Substitutions in a nanobody modelled against a YraN family protein

A phenylalanine on a helix of the target, a YraN family protein from Coriobacteriia, lay at the centre of the site approached by this nanobody. Hydrophobic strand residues lay beside it, and charged side chains lined the rim. All structures and binding effects described here were predicted by computation, and none was measured.

Target sequence: MADDLKTGDRMARAAMTTEPMAKKIAERYLASRGYEILARDWRCGGESVDIVAKDGDVAVLVDVAAGGGELGGEFAEVEAAADRLVRAAELFCDRFDIERGACRIDCLRFRLRDRDHATIRHYIGAGGVEPAC

Starting nanobody: QVQLVESGGGSVQAGGSLRLSCAASGYTISTAMMAWFRQAPGKGDERVAVITLFLSKINYADSVKGRFTISQDNAKNTVYLQMNSLKPEDTALYYCASLPLSDDSLGYSNWGQGTQVTVSS

Structure prediction before any mutation:
């Protein structure tokens, strides 16, 4: 699920200090994983999405934020973020005549481990992961 | 500024074929949803074909399935409508519309002027 970022320490530290830099690092990460970046800061009907990407035939709405405290708290935060994007995903699919199954919500969370190292955790399908939800 | 220009219309006999083109300028169609509409005399608009280019998803109206094919040429920034087995009922003004991914309009944001297709018995 989560991947370590193998970038220079300067980029990782910058991502933790500004939201715009976090989005740039997120785009580089997604591109390195074979995603195509389609849009940034997508807006519709009062909703907004940090990044819209394509993973094969699937549209991916991506929420980007700095990672916080312990992993358990991050899981709860990710669930809340994915819930906020459910309406955005519905609007996206309706607007572009796409079946909901062709649209996915992902979350990216950046976390500094020290001044020279950071991790990226990629929560794939956060809006529809596991039946317990 | 965005423009859509249709071409390829004309008169044909029933059973014939035509290929319509919709050339876009002012943006790149590969990040858009593009559609063909038609309006017959005295009737409302009908969306006959749509392609969401950034996901390669295609849908057709039931009235044209199996006879019409939408396609694209990204290098020419153009969408096509191949119309085969034409019927007199296909007589209409055909026009294209676009909705770029990054456009926040509530509906199609750009429309062409249209090209006339006339199918005679």
């Amino acid at each position: 699920m989560a991947d370590d970022l193998k970038t220079g320490d300067r980029m990782a530290r910058a991502a933790m200090t500004t939201e715009p830099m976090a989005k740039k690092i997120a785009e580089r990460y997604l591109a390195s994983r074979g995603y195509e970046i389609l849009a940034r800061d997508w807006r519709c009907g009062g909703e907004s999405v940090d990044i819209v990407a394509k993973d094969g035939d699937v549209a991916v709405l991506v929420d980007v934020a700095a990672g916080g405290g312990e992993l358990g708290g991050e899981f709860a935060e990710v669930e809340a973020a994915a819930d906020r994007l459910v309406r955005a995903a519905e609007l996206f699919c309706d607007r572009f005549d796409i079946e909901r199954g062709a649209c996915r919500i992902d979350c990216l969370r950046f976390r500094l481990r020290d001044r020279d190292h950071a991790t990226i955790r990629h929560y794939i399908g956060a809006g529809g992961v596991e039946p317990a939800c | 500024q965005v423009q859509l220009v249709e071409s390829g219309g004309g008169s044909v006999q029933a059973g014939g074929s035509l290929r319509l083109s919709c050339a876009a300028s002012g943006y790149t169609i590969s990040t858009a949803m593009m559609a063909w509409f038609r309006q017959a005399p005295g009737k409302g608009d009908e969306r006959v074909a749509v392609i969401t280019l950034f996901l390669s998803k295609i849908n057709y109206a039931d009235s044209v399935k199996g006879r019409f094919t939408i396609s694209q040429d990204n290098a020419k920034n153009t969408v096509y409508l191949q119309m085969n087995s034409l019927k007199p009922e296909d007589t209409a003004l055909y026009y294209c519309a676009s909705l770029p991914l990054s456009d926040d309009s509530l509906g199609y944001s750009n429309w062409g002027q249209g090209t006339q297709v006339t199918v005679s018995s």

Residues were numbered sequentially along each chain, without an antibody numbering scheme. The central phenylalanine, target F96, was surrounded by binder M33 (CDR1), F54 (CDR2), and L99 and L101 (CDR3), while binder R47 and N59 engaged target D97. Each mutant was made from, and compared with, the best design so far, called the working design. All substitutions were in the binder.

The mutant combining F54I and K57R in CDR2 with L99E and D103E in CDR3 had decreased predicted affinity. I54 kept the phenylalanine's contacts with target L38, F92 and F96. Binder R57 formed salt bridges with target D57 and E99, and binder E99 formed one with target R95. However, position 103 lost its backbone hydrogen bond to target R95, and binder N59 lost its bond to target D97. The new charge pairs may have repaid too little of the cost of shedding water.

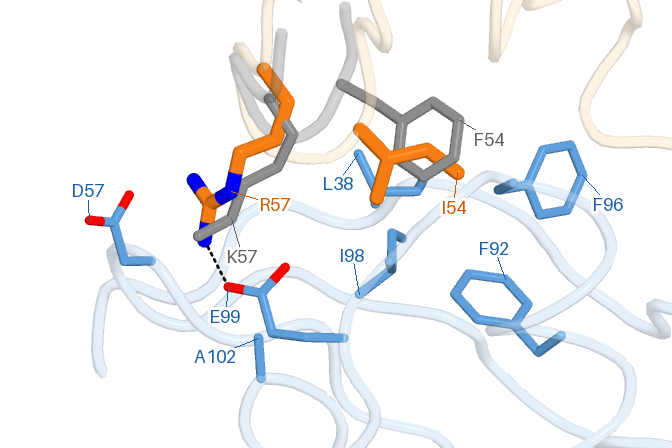
F54I and K57R near target L38, D57, F92, F96 and E99, with old side chains in gray, new ones in orange and target residues in blue. The close-ups each come from a single predicted structure, whose polar contacts are dashed; some don't hold up in repeat predictions, and the text doesn't count them.

V50K, in CDR2, was expected to give a weaker binder. The valine had only grazed target D97, whereas the lysine formed a salt bridge with it. The hydrogen bond from binder N59 to D97 disappeared, suggesting that the lysine displaced an existing partner of the aspartate.

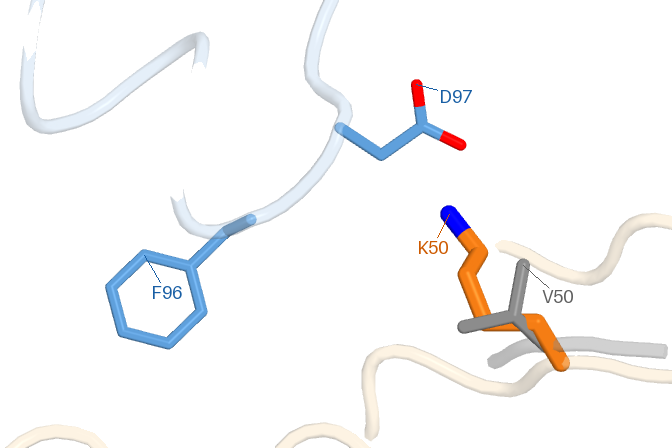
V50K beside target F96 and D97.

With P100E and S105L in CDR3, the nanobody was less likely to bind, by the model. Position 100 still only brushed target F96, and L105 retained the backbone hydrogen bond to target R95. Packing against target I98 increased while binder L55 left target A59. These shifts offered no clear explanation, although removing the proline may have loosened the loop.

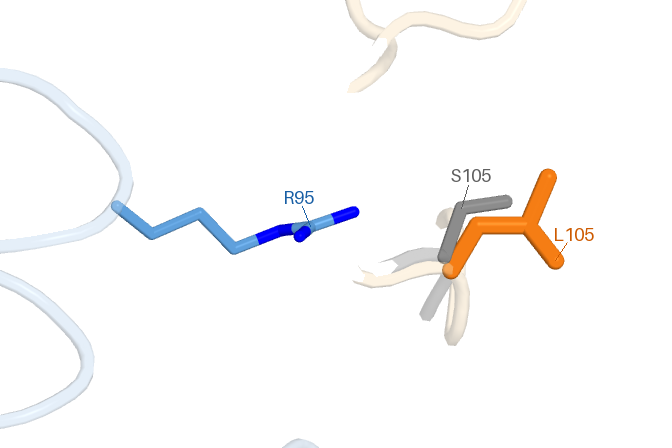
S105L beside target R95.

L55M with D104G decreased predicted affinity sharply. The CDR2 leucine had rested against target K54, A59 and I98, while the CDR3 aspartate had lain at the fringe, near target R43 and R95. The mutant could not be placed reliably, so its contacts were unknown. Both methionine and glycine add flexibility, which may have left the loops less ready to bind.

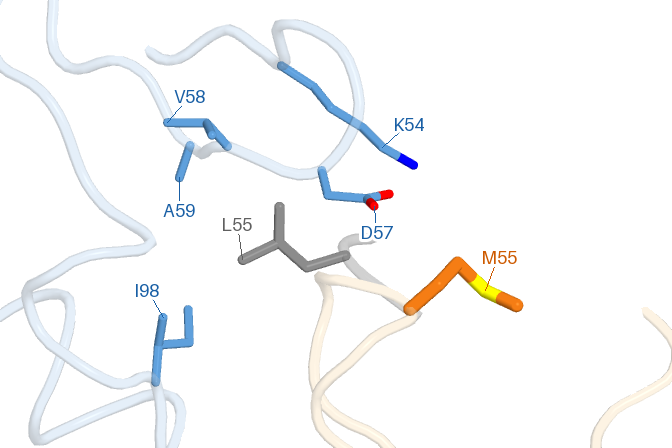
L55M, overlaid on the working design's pose, near target K54, A59 and I98.

The CDR3 substitution L101Y was expected to produce a much weaker binder. The leucine had fitted among target L38, A39, F92 and F96, with a backbone hydrogen bond to target W42. No dependable complex emerged with tyrosine. Its rigid ring and polar hydroxyl probably suited this hydrophobic pocket poorly.

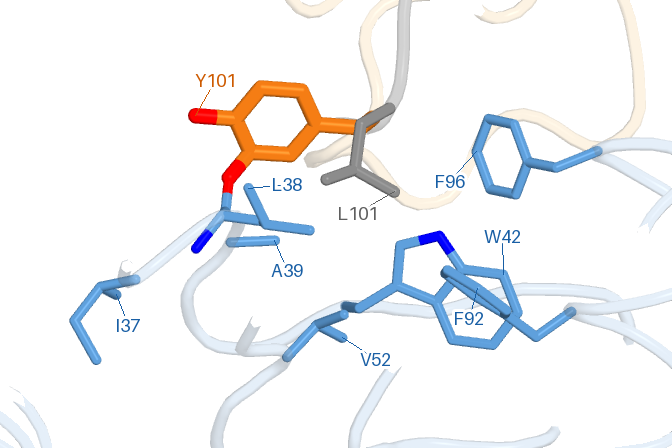
L101Y among target L38, A39, W42, F92 and F96.

D104S and L106P, both in CDR3, increased predicted affinity, and this mutant became the working design. Before and after, position 104 only skimmed target R43 and R95, and position 106 only R95, so the contacts did not explain the gain. Proline restricts the backbone and might have steadied the loop, but its effect could not be separated from that of the serine.

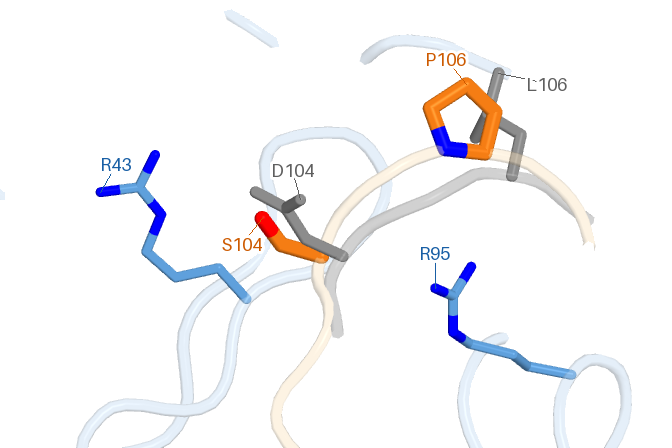
D104S and L106P near target R43 and R95.

L53T, in CDR2, was expected to give a stronger binder and was also carried forward. Neither leucine nor threonine made lasting contact with the target. The benefit was presumably indirect, perhaps because a smaller, more polar residue suited the loop conformation that presented binder T52 and F54.

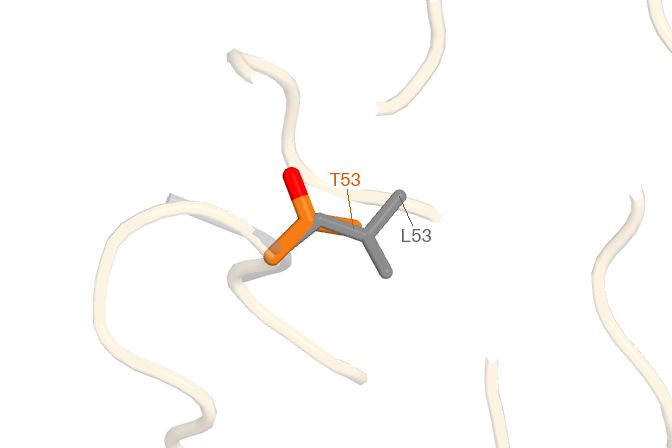
L53T, with no target residue close enough to be drawn.

Combining T31W in CDR1 with F54V in CDR2 made binding far less likely, by the model. T31 had lain just within reach of target L38, while F54 had covered target L38, F92 and F96. The model found no convincing arrangement for the mutant. Valine may have underfilled the hydrophobic patch, or tryptophan may have crowded its edge.

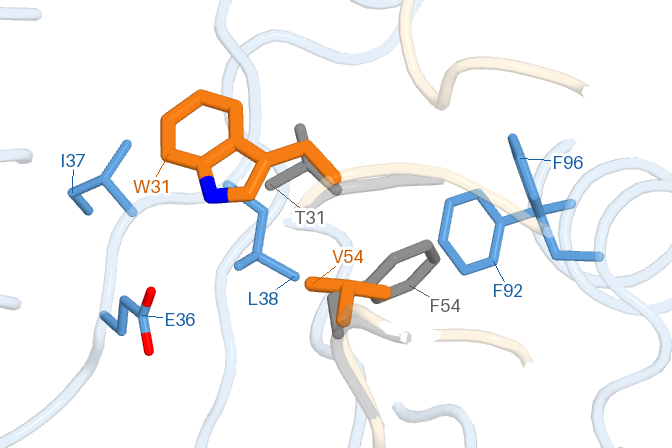
T31W and F54V near target L38, F92 and F96.

Predicted affinity decreased steeply with the CDR2 pair T52V and F54Y. The threonine had hydrogen-bonded to the backbone of target F96 and packed against target I98. Valine, similar in shape but lacking the hydroxyl, lost the bond and scarcely reached either residue. Y54 stayed on target L38 and F92 but left F96. Both positions thus loosened their hold on the central phenylalanine, a plausible cause of the decline.

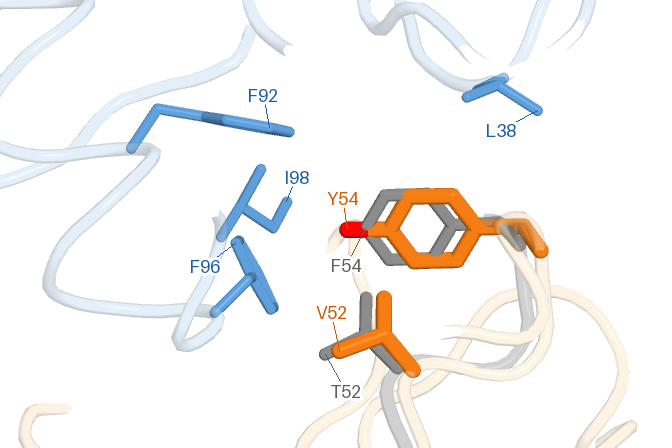
T52V and F54Y near target L38, F92, F96 and I98.

The mutant carrying N59D in CDR2 and L101G in CDR3 was expected to be a far weaker binder. It had no trustworthy pose from which to read contacts. Glycine removed the side chain that had filled the pocket between target L38, A39, F92 and F96, and aspartate put a negative charge where asparagine had bonded to target D97. Either an empty pocket or repulsion could have been responsible.

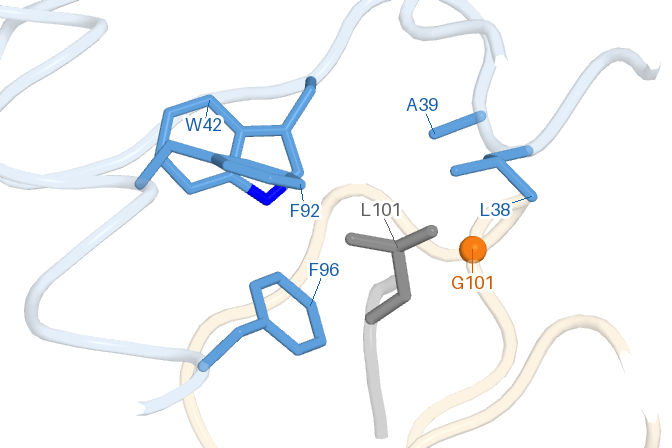
L101G beside target L38, A39, W42, F92 and F96.

S102N, in CDR3, left predicted affinity essentially unchanged and was not adopted. The serine had no persistent partner, and the asparagine made only glancing contact with target A39, R40 and W42. Binder L101 gained packing against W42, without evident benefit.

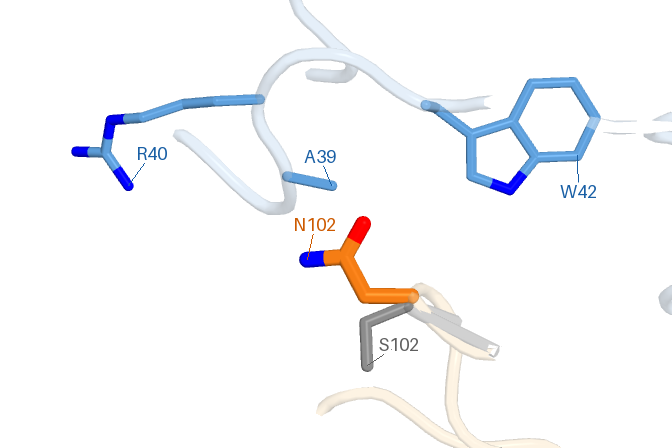
S102N near target A39, R40 and W42.

T52R and F54D in CDR2, together with D103W and S104E in CDR3, greatly decreased predicted affinity. The mutant's placement was too uncertain to interpret. Charges had replaced both the threonine bonded to the backbone of target F96 and the ring lying over target L38, F92 and F96. Burying them would probably be costly, although the bulky tryptophan near target R95 could also have contributed.

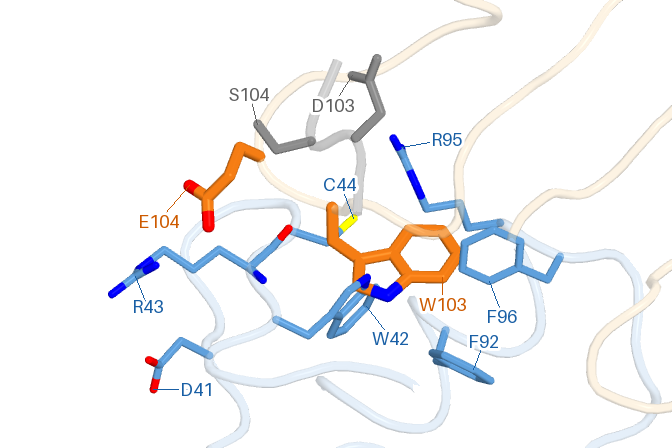
D103W and S104E, overlaid on the working design's pose, near target W42, R43 and R95.

With F54I, L55I, D103Y and S105A, the nanobody was much less likely to bind, by the model. In CDR3, Y103 and A105 preserved the backbone hydrogen bonds to target R95. In CDR2, I54 lost target F92 and the backbone bond to target K54, while I55 gave up target K54 and V58 and gained D57. Because I54 had kept its contacts in an earlier mutant, the adjacent β-branched residues may have distorted the loop jointly.

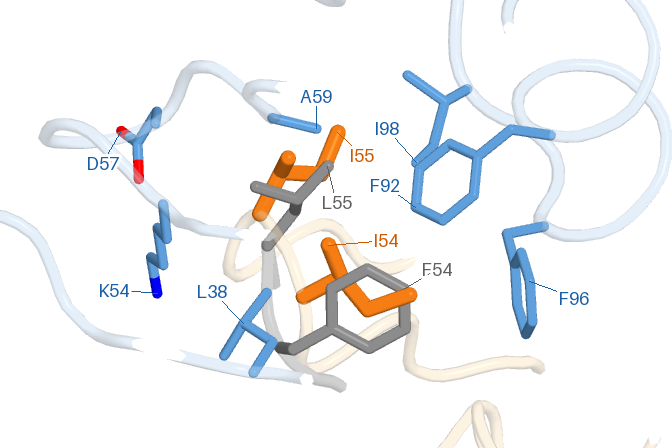
F54I and L55I near target L38, K54, D57, F92, F96 and I98.

M33L in CDR1, with L101I, S102N and D103S in CDR3, increased predicted affinity, and the whole set entered the working design. L33 still lay against target F96, I101 kept the leucine's pocket contacts and bond to target W42, and S103 kept the backbone bond to target R95. N102, neutral when tested alone, again grazed target A39, R40 and W42, while binder L55 lost target A59. A closer hydrophobic fit was possible, but the contacts singled out no cause.

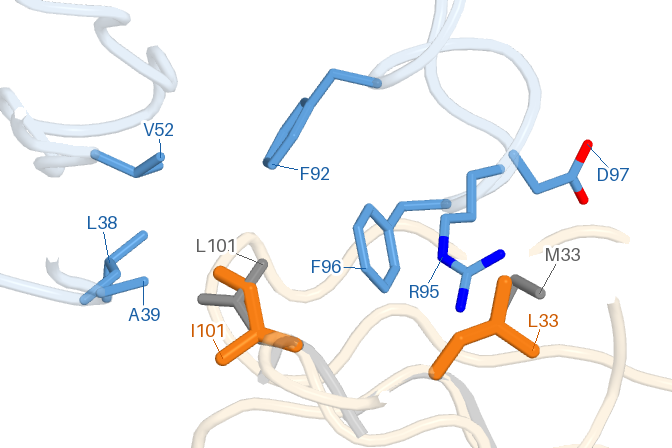
M33L and L101I near target L38, A39, F92 and F96.

Y108F with S109P was expected to bind about as well as the working design, which was retained. These CDR3 positions had no stable target contact before or after. The salt bridge between framework R47 and target D97 was lost, suggesting that it was not essential.

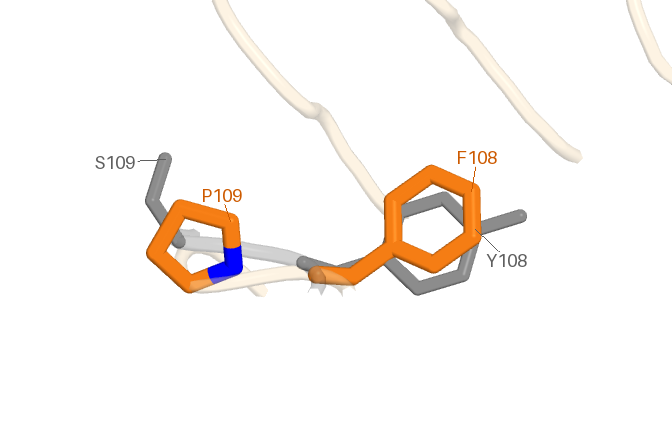
Y108F and S109P, with no target residue close enough to be drawn.

The combination of V50D, L55W, I101V and S105Q was expected to be a much weaker binder. W55 reached further than leucine, adding target A59 and A102, but the smaller V101 lost target F92. D50 made no lasting contact with target D97, possibly through repulsion, and the salt bridge from binder R47 disappeared. Q105 kept its backbone bond to target R95, whereas binder S103 did not. Extra contact at the edge apparently failed to offset these losses.

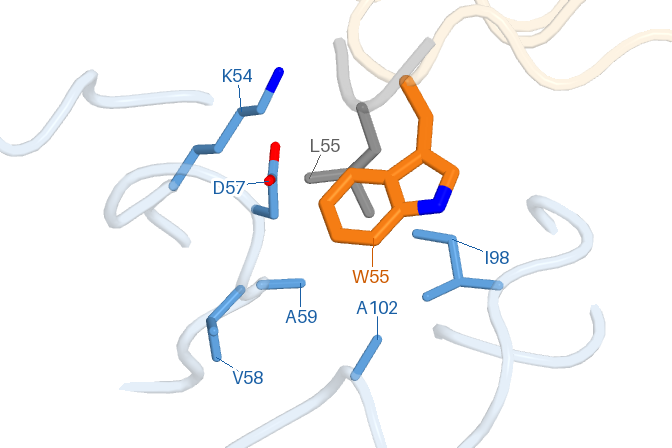
L55W near target K54, D57, V58, A59, I98 and A102.

S105A alone had no appreciable effect on predicted affinity and was not kept. Alanine preserved the backbone hydrogen bond to target R95, indicating that the serine hydroxyl of this CDR3 residue contributed little.

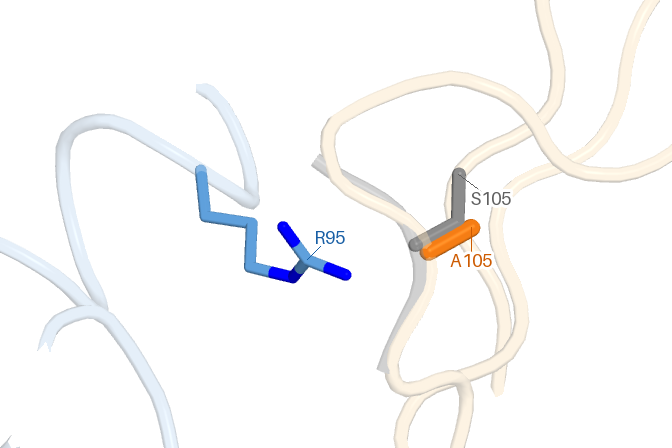
S105A beside target R95.

The best design overall carried M33L, L53T, L101I, S102N, D103S, D104S and L106P. Its interface was modelled with confidence, and it was expected to be a far stronger binder than the starting nanobody.

Final nanobody: QVQLVESGGGSVQAGGSLRLSCAASGYTISTALMAWFRQAPGKGDERVAVITTFLSKINYADSVKGRFTISQDNAKNTVYLQMNSLKPEDTALYYCASLPINSSSPGYSNWGQGTQVTVSS

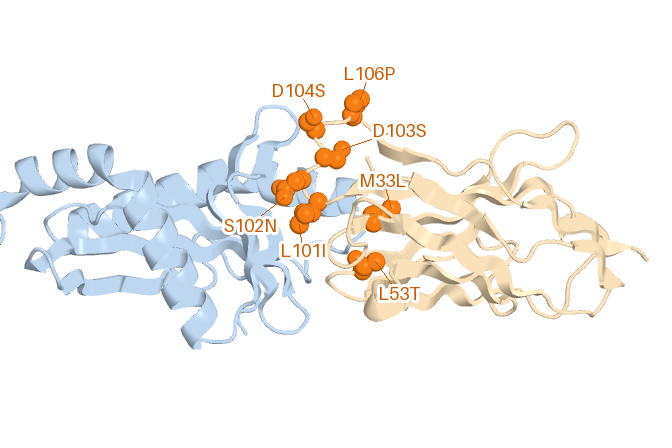
The final complex, with the target in pale blue, the binder in pale orange and side chains that differ from the start as orange spheres.

The predictions favored a hydrophobic cover for target L38, F92 and F96, made from binder F54, leucine or isoleucine at 101, and leucines at 33 and 99, with L55 resting on target I98 and the nearby strand. Around this core they favored the hydroxyl of binder T52 for the backbone of target F96, and a neutral N59 for target D97. Target R95 was held through backbone bonds from binder positions 103 and 105, where small residues sufficed. Threonine at binder position 53, and serine at 104 together with proline at 106, were favored despite little or no target contact.

The predictions disfavored tyrosine at binder position 101 and lysine at 50. They also went against mutants that shrank residue 101, replaced F54 or L55, or added charges at the interface, although those changes came in combinations and their individual costs remained uncertain. Overall, the model preferred a well-fitted hydrophobic core with its hydrogen bonds intact to additional salt bridges or bulk.